The starting design was a 68-residue minibinder with three helices, modelled against UPF0102 protein DLH72_00520 from an unclassified Candidatus Gracilibacteria organism. A structure prediction model produced every structure and binding outcome described here, and none was measured.

Target sequence: MQKTTKQKGDKGELIAIKYLKSKGYDILDTNFKFGRFGEVDIIAEKEEFIYFFEVKYRENKKFGEPEESITKNKLQKFRQTIEFYVLKNNLDFEKIKFEVITILKEEKSYKLKHYKNLEI

Starting binder sequence: QSRREVFRRLARRAREAARRGDVRAAIEALEEIGRRSRNPYAAELVEPLLEYVVEEFARRRRRRRRRR

Folding the sequences together gives this model.
């Protein structure tokens, strides 16, 4: 059976969650949405900060440039969703982080990169 | 007619709630806008509205900390 786009996205998120837990993050939410204005893949807590993650999963080695796939519109949707989450949960806007996790599937393994402290 | 008027009214409710420190009322108005987010007028409104509401609550928190 060929995997669907949803199944590939779920697989990338599971790998990212396992990685984050191994690094001491506590997962607070997954796939949080604010209407159709945007979505955040993973929300986690570590120490005094709340982290918002975008997860990118690739199965083709020829397209290994994940940070170039974030458009201006996507960043705006991310910020709107983060702002709504922070307001809704009475969190501190000065103690949040935006980060990206990219996962490239290889034949028998994954290559994971964690991009920290991105501006949004 | 009044699809824009509905969104203007919701945005006004959120702004007024933020000005009086009523976080629940502000969130309720934002959630109503989110439920109608297929409408392109909602997308135009939400960015500046969130910016306003966020700043109002941040400003009120700074004032409360100075009083304590």
């Amino acid at each position: 059976m060929q995997k669907t786009t949803k199944q590939k996205g779920d697989k990338g998120e599971l790998i990212a969650i396992k990685y984050l837990k191994s690094k001491g993050y506590d997962i607070l939410d997954t796939n949080f949405k604010f209407g159709r204005f945007g979505e955040v893949d993973i929300i986690a807590e570590k120490e005094e900060f709340i982290y918002f993650f975008e997860v990118k999963y690739r199965e083709n080695k020829k397209f290994g440039e994940p940070e170039e796939s974030i458009t201006k519109n996507k960043l705006q949707k991310f910020r709107q969703t983060i702002e709504f989450y922070v307001l809704k949960n009475n969190l501190d806007f000065e103690k949040i982080k935006f980060e990206v996790i990219t996962i490239l599937k290889e034949e028998k393994s994954y290559k994971l990169k964690h991009y920290k402290n991105l501006e949004i | 007619q009044s699809r824009r008027e509905v969104f203007r009214r919701l945005a006004r409710r959120a702004r007024e709630a933020a000005r009086r420190g009523d976080v629940r009322a502000a969130i309720e108005a934002l959630e109503e806008i989110g439920r109608r987010s297929r409408n392109p007028y909602a997308a135009e409104l939400v960015e500046p509205l969130l910016e306003y509401v966020v700043e109002e609550f941040a400003r009120r928190r700074r004032r409360r900390r100075r009083r304590r």

The binder's second and third helices lay across a largely hydrophobic target surface formed by strand residues Phe34 and Phe37, helix residues Phe84 and Leu87, and loop residue Phe93. The loop joining these two binder helices met target Arg36. Each round applied several binder mutations together to the running best.

Round 1 combined L30Q and I33V in helix 2 with V54I in helix 3. Leu30 had packed against target Phe34 and Phe84, Ile33 against target Phe37, and Val54 against target Glu83, Leu87 and Phe93. The variant was predicted to behave as a severely compromised binder. It could not be placed reliably on the target. A polar glutamine between aromatic rings was a plausible cause.

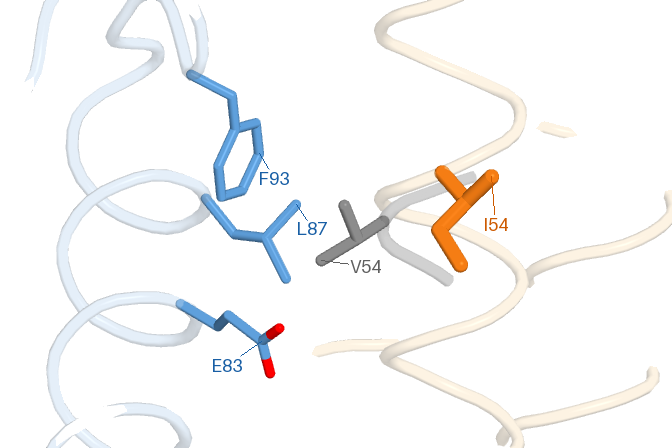
V54I, laid onto the earlier design's pose beside target Glu83, Leu87 and Phe93, with the old side chain gray, the new one orange and target residues blue. Here and below, any dashes link polar atoms that lie close in one sampled model; the description keeps to bonds found in a majority of the models.

Round 2 introduced A43V, V46L and R61Y in helix 3. Ala43 had grazed target Phe37, Val46 had rested on target Phe34 and Phe37, and Arg61 had hydrogen-bonded to the target Leu91 backbone. Carrying these mutations, the binder was essentially unchanged in predicted binding and was not retained. Leu46 reached both rings, suggesting room for a larger aliphatic residue, while Val43 and Tyr61 made no lasting contact.

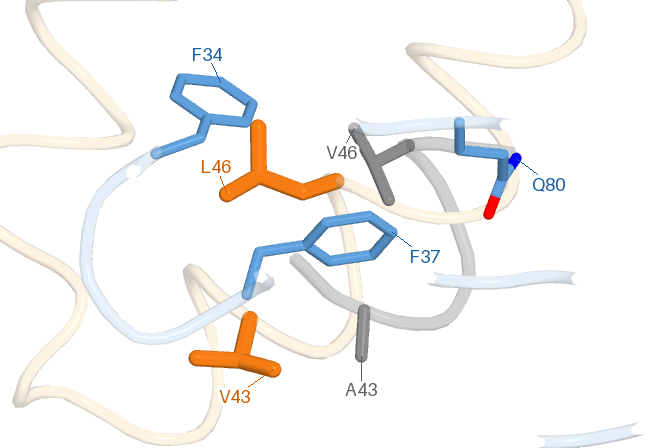
V46L and A43V with target Phe34, Phe37 and Gln80.

Round 3 combined V23A in helix 2 with Y52F and A58R in helix 3. Val23 had only brushed target Leu87, and the other two residues had no consistent partner. The mutations probably left the binder holding the target more tightly, according to the model, and all three entered the running best. Arg58 lay against target Phe93 and formed a salt bridge with Glu94. As the only new residue engaging the target, it was the likeliest contributor.

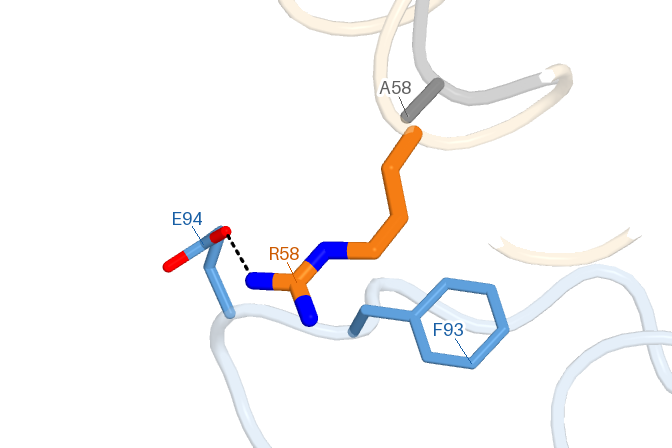
A58R with target Phe93 and Glu94.

Round 4 tested R38M in the loop and A42D, E47S and V54T in helix 3. Arg38 had adjoined the like-charged target Arg36, Ala42 had touched target Phe37, Glu47 had hydrogen-bonded to target Gln76, and Val54 retained its original contacts. In the prediction, this variant performed far worse than the running best. Met38 scarcely reached target Arg36, Ser47 moved to target Gln80, and Thr54 kept only target Phe93. Asp42 put a charge against target Phe37, so added polarity at positions 42 and 54 may have been costly.

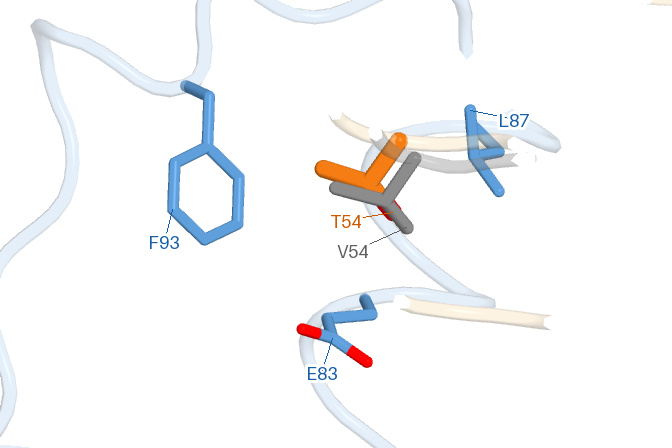
V54T with target Glu83, Leu87 and Phe93.

Round 5 introduced I27D in helix 2, S37D in the loop and A43E in helix 3. Ile27 had packed on target Leu87 and Lys88. Ser37 had contacted target Gly35 through Phe37, hydrogen-bonding to the Arg36 backbone, and Ala43 had skimmed target Phe37. The variant's computed binding was judged far worse. No dependable pose emerged, perhaps because carboxylates are expensive to desolvate beside nonpolar groups.

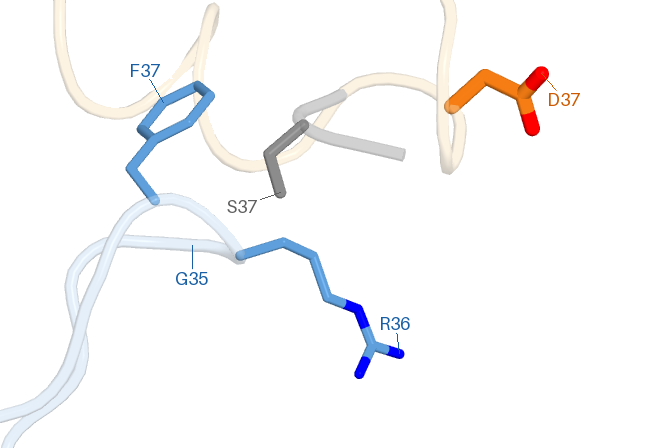
S37D, laid onto the earlier design's pose, with target Gly35, Arg36 and Phe37.

Round 6 combined L30N and R38K with the helix 3 mutations L50F and V53I. Leu30 had contacted target Phe34 and Phe84, Arg38 target Arg36, Leu50 target Gln80 and Glu83, and Val53 target Leu87. Predicted affinity appeared much lower than that of the running best. Asn30 left both rings, Lys38 disengaged and Ile53 barely reached target Leu87. Phe50 met target Phe34, Glu83 and Phe84, but apparently could not compensate, and the binder's Glu31 lost its salt bridge to target Lys88.

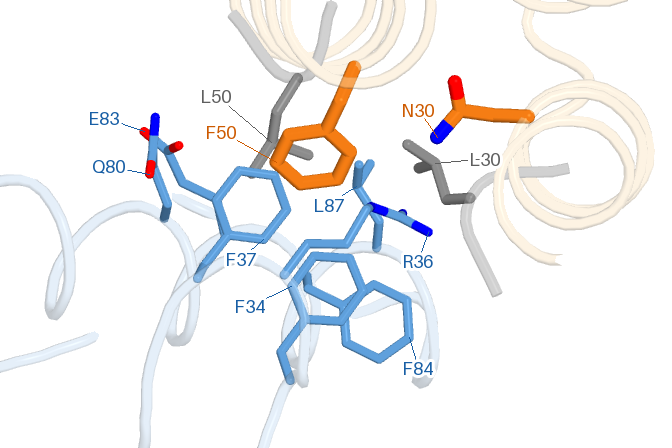
L50F and L30N with target residues including Phe34, Arg36, Glu83 and Phe84.

Round 7 tested E31Q and G34A in helix 2, together with L50V. Glu31 had packed on target Phe84 and paired with Lys88. Gly34 had lightly touched target Phe34, Gly35 and Phe37, and Leu50 had lain against target Gln80 and Glu83. The variant behaved as a badly compromised binder in the model. Gln31 kept the packing without the salt bridge, Ala34 settled on target Phe34, and Val50 contacted target Phe34 and Gln80. The lost charge pair or the shorter side chain at position 50 could have been responsible.

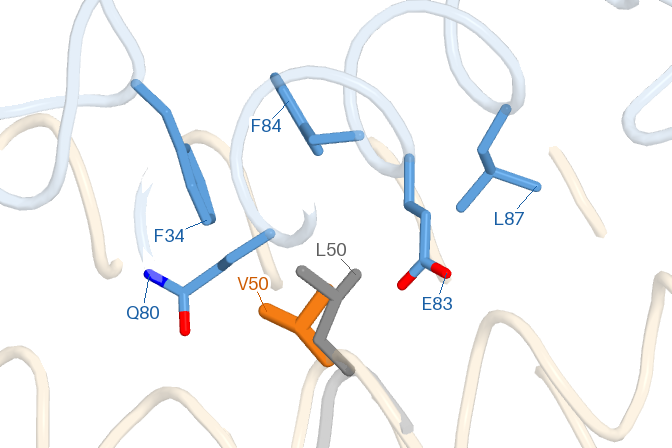
L50V with target Phe34, Gln80, Glu83, Phe84 and Leu87.

Round 8 introduced L30I, I33Y and R58N. Leu30 and Ile33 had covered target Phe34, Phe84 and Phe37, while Arg58 had engaged target Phe93 and Glu94. With these mutations, the binder was greatly impaired in predicted binding. Its pose was uncertain, leaving no contacts to explain the result. Asparagine, however, lacks arginine's reach and charge, and both helix 2 mutations altered the shape presented to the rings.

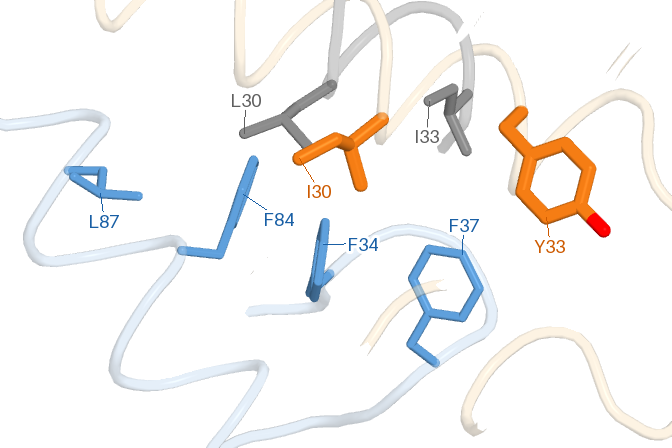
L30I and I33Y with target Phe34, Phe37, Phe84 and Leu87.

Round 9 combined V46P, E47S and R61Q. Val46 had packed on target Phe34 and Phe37, Glu47 had bonded to target Gln76, and Arg61 now only skirted target Asn90, Leu91 and Asp92. The set probably left the binder attached less tightly, by prediction. Ser47 hydrogen-bonded to target Gln76 and Gln80, and Gln61 to the backbone of target Leu91 and Phe93. Pro46 lost both rings and may also have distorted helix 3, outweighing those gains.

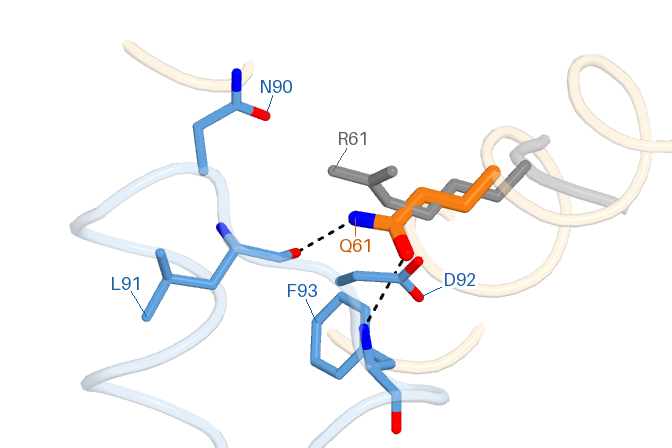
R61Q with target Asn90, Leu91, Asp92 and Phe93.

Round 10 applied V46L, E47Q and R61Q to the same residues, which faced the target's strand phenylalanines, Gln76 and the Leu91 loop, respectively. The variant was modelled to perform on par with the running best, which stayed in place. Leu46 preserved the ring contacts, Gln47 bonded to target Gln76 and Gln80, and Gln61 again gripped the loop backbone. Lost packing of Leu30 on target Phe34 and Val53 on target Leu87 may have offset the new bonds.

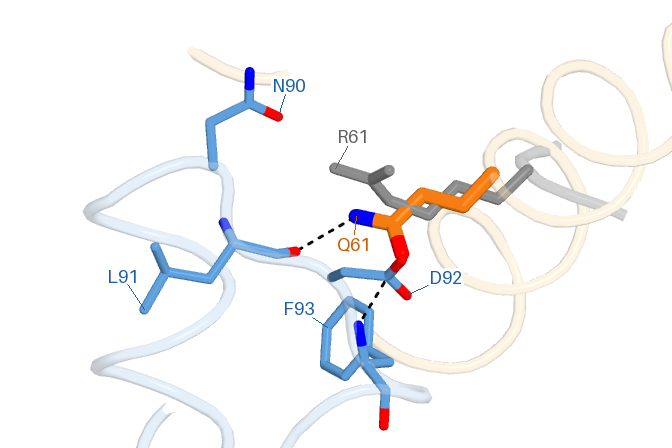
R61Q beside the target loop from Asn90 to Phe93.

Round 11 combined G34A, V46L, E47S and R61Q. Gly34 had made only glancing contact with the target strand, and the other three residues sat as before. Predicted binding was judged better, and the variant became the running best. Ala34 packed on target Phe34 and formed a backbone-to-backbone hydrogen bond with Arg36. Leu46 covered target Phe34 and Phe37, Ser47 touched target Phe37 and bonded to Gln76 and Gln80, and Gln61 bonded to the target Leu91 and Phe93 backbone. Each mutation had appeared in an earlier unretained variant, so the benefit seemed to depend on the combination.

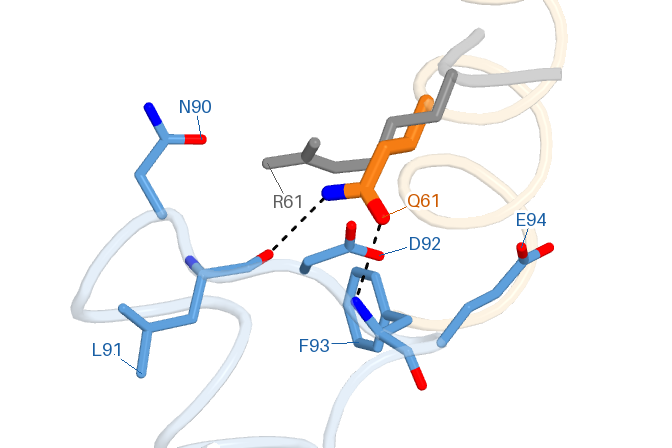
R61Q with target Asn90, Leu91, Asp92, Phe93 and Glu94.

Round 12 tested I27L with the helix 3 mutations E51H, F57I and R62M. Ile27 had contacted target Phe84, Leu87 and Lys88, and Phe57 target Leu87. Glu51 and Arg62 had grazed target Gln80 and Glu94, respectively. The variant's computed affinity seemed far lower. Leu27 and Ile57 kept their partners, His51 disengaged and Met62 packed on target Glu94. These local changes explained little, but the unmutated Leu30 lost both target rings, suggesting that helix 2 had shifted.

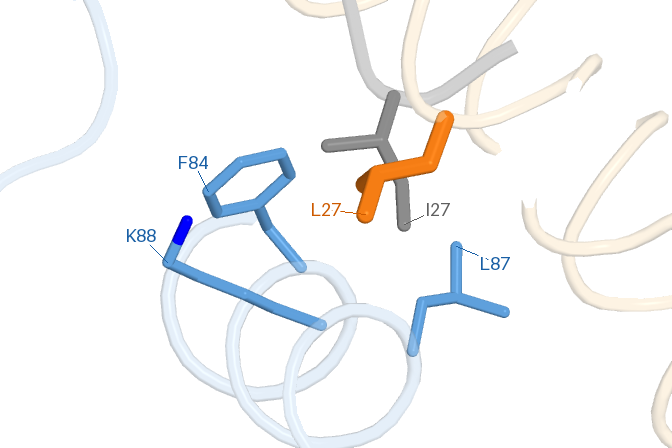
I27L with target Phe84, Leu87 and Lys88.

Round 13 introduced A34L, F57Y, R58E and R65I. Ala34 had engaged target Phe34 and Arg36, and Phe57 target Leu87. In helix 3, Arg58 had paired with target Glu83, and Arg65 with target Asp92 and Glu94. The variant was predicted to be a heavily compromised binder. Tyr57 gained hydrogen bonds to target Asn90 and Leu91, but the salt bridges at positions 58 and 65 vanished. Leu34 reached target Phe34 and Phe84 as Leu30 lost them, consistent with crowding.

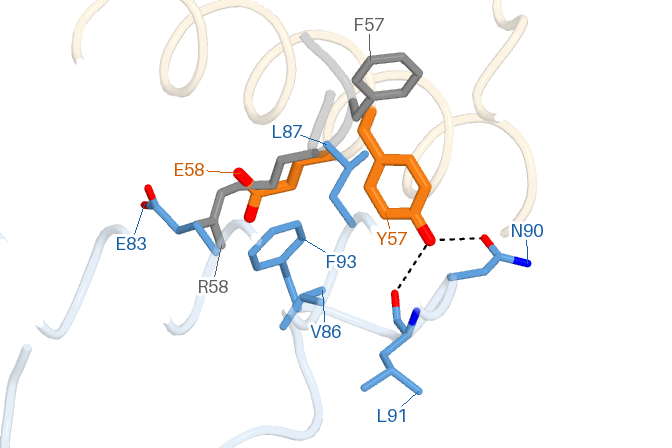
F57Y and R58E with target residues including Glu83, Leu87, Asn90, Leu91 and Phe93.

Round 14 combined R8E in helix 1, R35D in helix 2 and S37L in the loop. Arg8 had no steady target contact, while Arg35 and Ser37 had only brushed the region around target Arg36. Relative to the running best, predicted binding was about unchanged, and the mutations were dropped. Leu37 packed on target Arg36 and Phe37, while Glu8 stayed clear and Asp35 remained marginal. These peripheral positions appeared tolerant, even of charge reversal at 8 and 35.

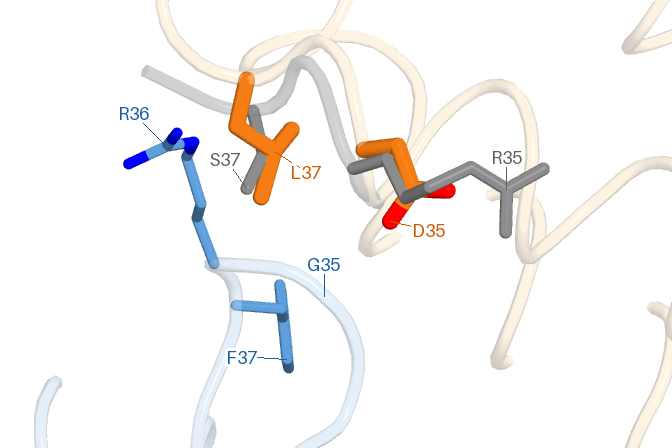
S37L and R35D with target Gly35, Arg36 and Phe37.

Round 15 tested E31P, R35F and Q61R. Glu31 had contacted target Phe84 and Lys88, Arg35 had skimmed target Gly35 and Arg36, and Gln61 had bonded to the target loop backbone. The mutations probably left the binder holding far less tightly, the model indicated. Phe35 rested on target Gly35, and Arg61 traded the backbone bonds for a salt bridge with target Asp92. Pro31 could not pair with target Lys88 and probably strained helix 2.

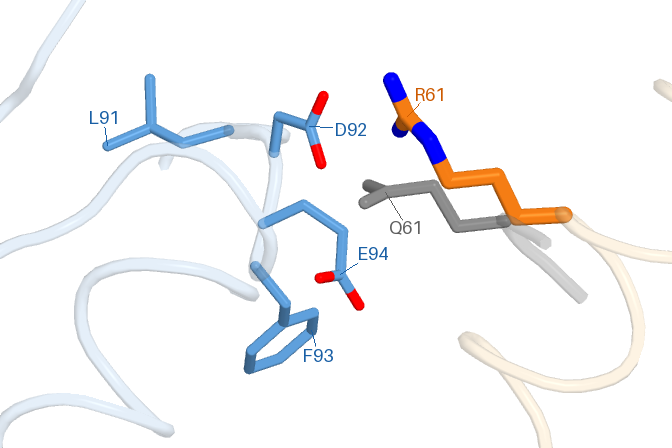
Q61R with target Leu91, Asp92, Phe93 and Glu94.

Round 16 introduced L30I, E31R, A34R and L46A. The original residues had together covered target Phe34, Phe37 and Phe84, with Glu31 paired to target Lys88 and Ala34 bonded to target Arg36. The variant performed far worse than the running best in the prediction. Ile30 hardly touched target Phe34, and Ala46 lost contact. Arg31 and Arg34 still met aromatic rings but lost those polar interactions. Thinner packing and added positive charge near basic target residues offered likely reasons.

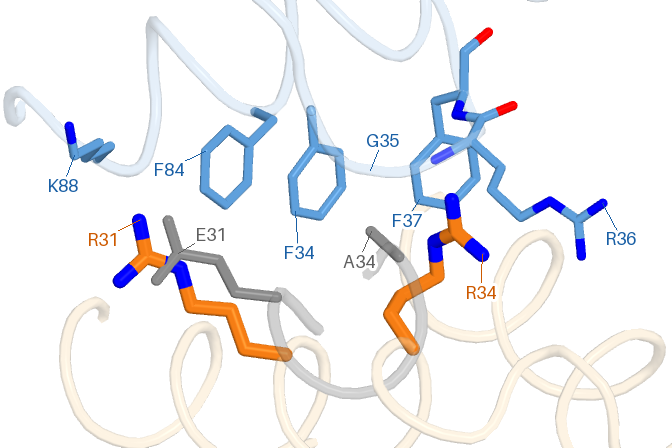
A34R and E31R with target residues including Phe34, Arg36, Phe37, Phe84 and Lys88.

Round 17 combined I27A, A43E and E51D. Ile27 had packed on target Phe84, Leu87 and Lys88, Ala43 had no stable contact, and Glu51 had grazed target Gln80. Modelled binding was judged roughly equivalent, and the running best stood. Ala27 lost target Leu87, while Glu43 paired with target Lys77. Asp51 paired with target Arg79 and bonded to Gln80, though close to the like-charged Glu83. The new salt bridges may have balanced the reduced packing.

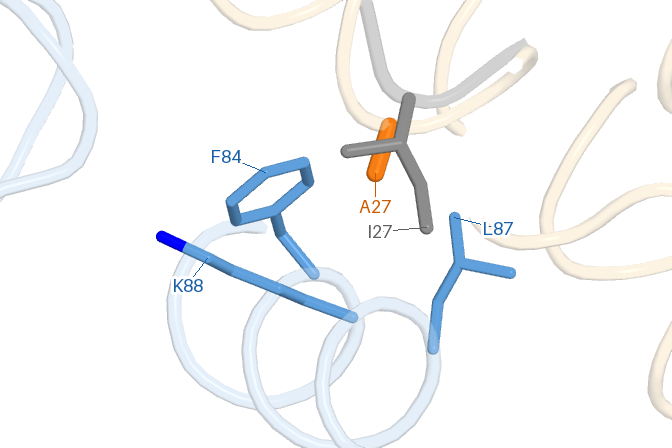
I27A with target Phe84, Leu87 and Lys88.

Round 18 tested I27M, L30F and R62K. Ile27 had contacted target Phe84, Leu87 and Lys88, Leu30 target Phe34 and Phe84, and Arg62, faintly, target Glu94. Predicted affinity appeared lower than that of the running best. Met27 retained its partners, Lys62 disengaged and Phe30 kept only target Phe84. Ala34 also lost its bond to target Arg36, suggesting that the bulky ring disturbed the fit.

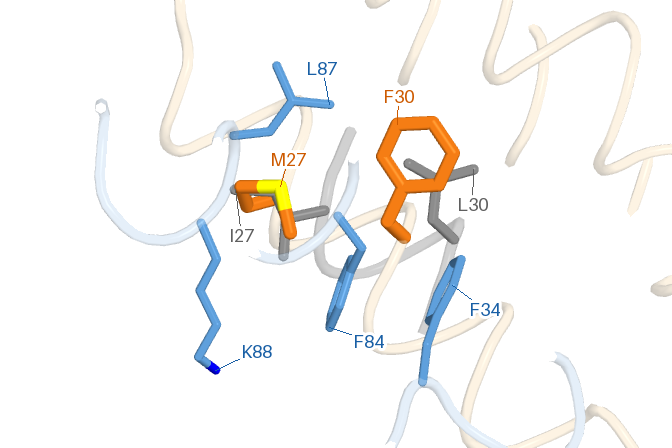
I27M and L30F with target Phe34, Phe84, Leu87 and Lys88.

The best design overall came from round 11 and carried V23A, G34A, V46L, E47S, Y52F, A58R and R61Q. It was predicted to bind far better than the starting design, with a confidently modelled interface.

Final binder sequence: QSRREVFRRLARRAREAARRGDARAAIEALEEIARRSRNPYAAELLSPLLEFVVEEFRRRQRRRRRRR

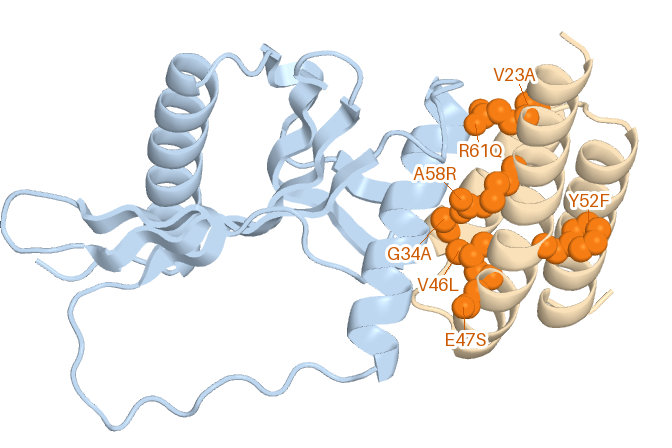
The final complex, with the target pale blue, the binder pale orange and side chains differing from the start shown as orange spheres.

Although no mutation was tested alone, the predictions favored an aliphatic core against target Phe34, Phe37 and Phe84, supplied by the binder's Leu30, Leu46 and Leu50 with a small Ala34 alongside. Every variant that replaced Leu30 fared worse. Binder Ile27, Val54 and Phe57 extended this nonpolar face over target Leu87 and Phe93, although alanine was tolerated at position 27 in one combination.

Around the core, the predictions favored Glu31 opposite target Lys88, a short hydrogen-bonding Ser47 by target Gln76 and Gln80, Gln61 against the target loop backbone, and Arg58 and Arg65 facing acidic target Glu83, Asp92 and Glu94. They disfavored combinations that put polar residues in the core, prolines in the contacting helices or bulk at position 34, or that removed the charges at positions 31, 58 and 65.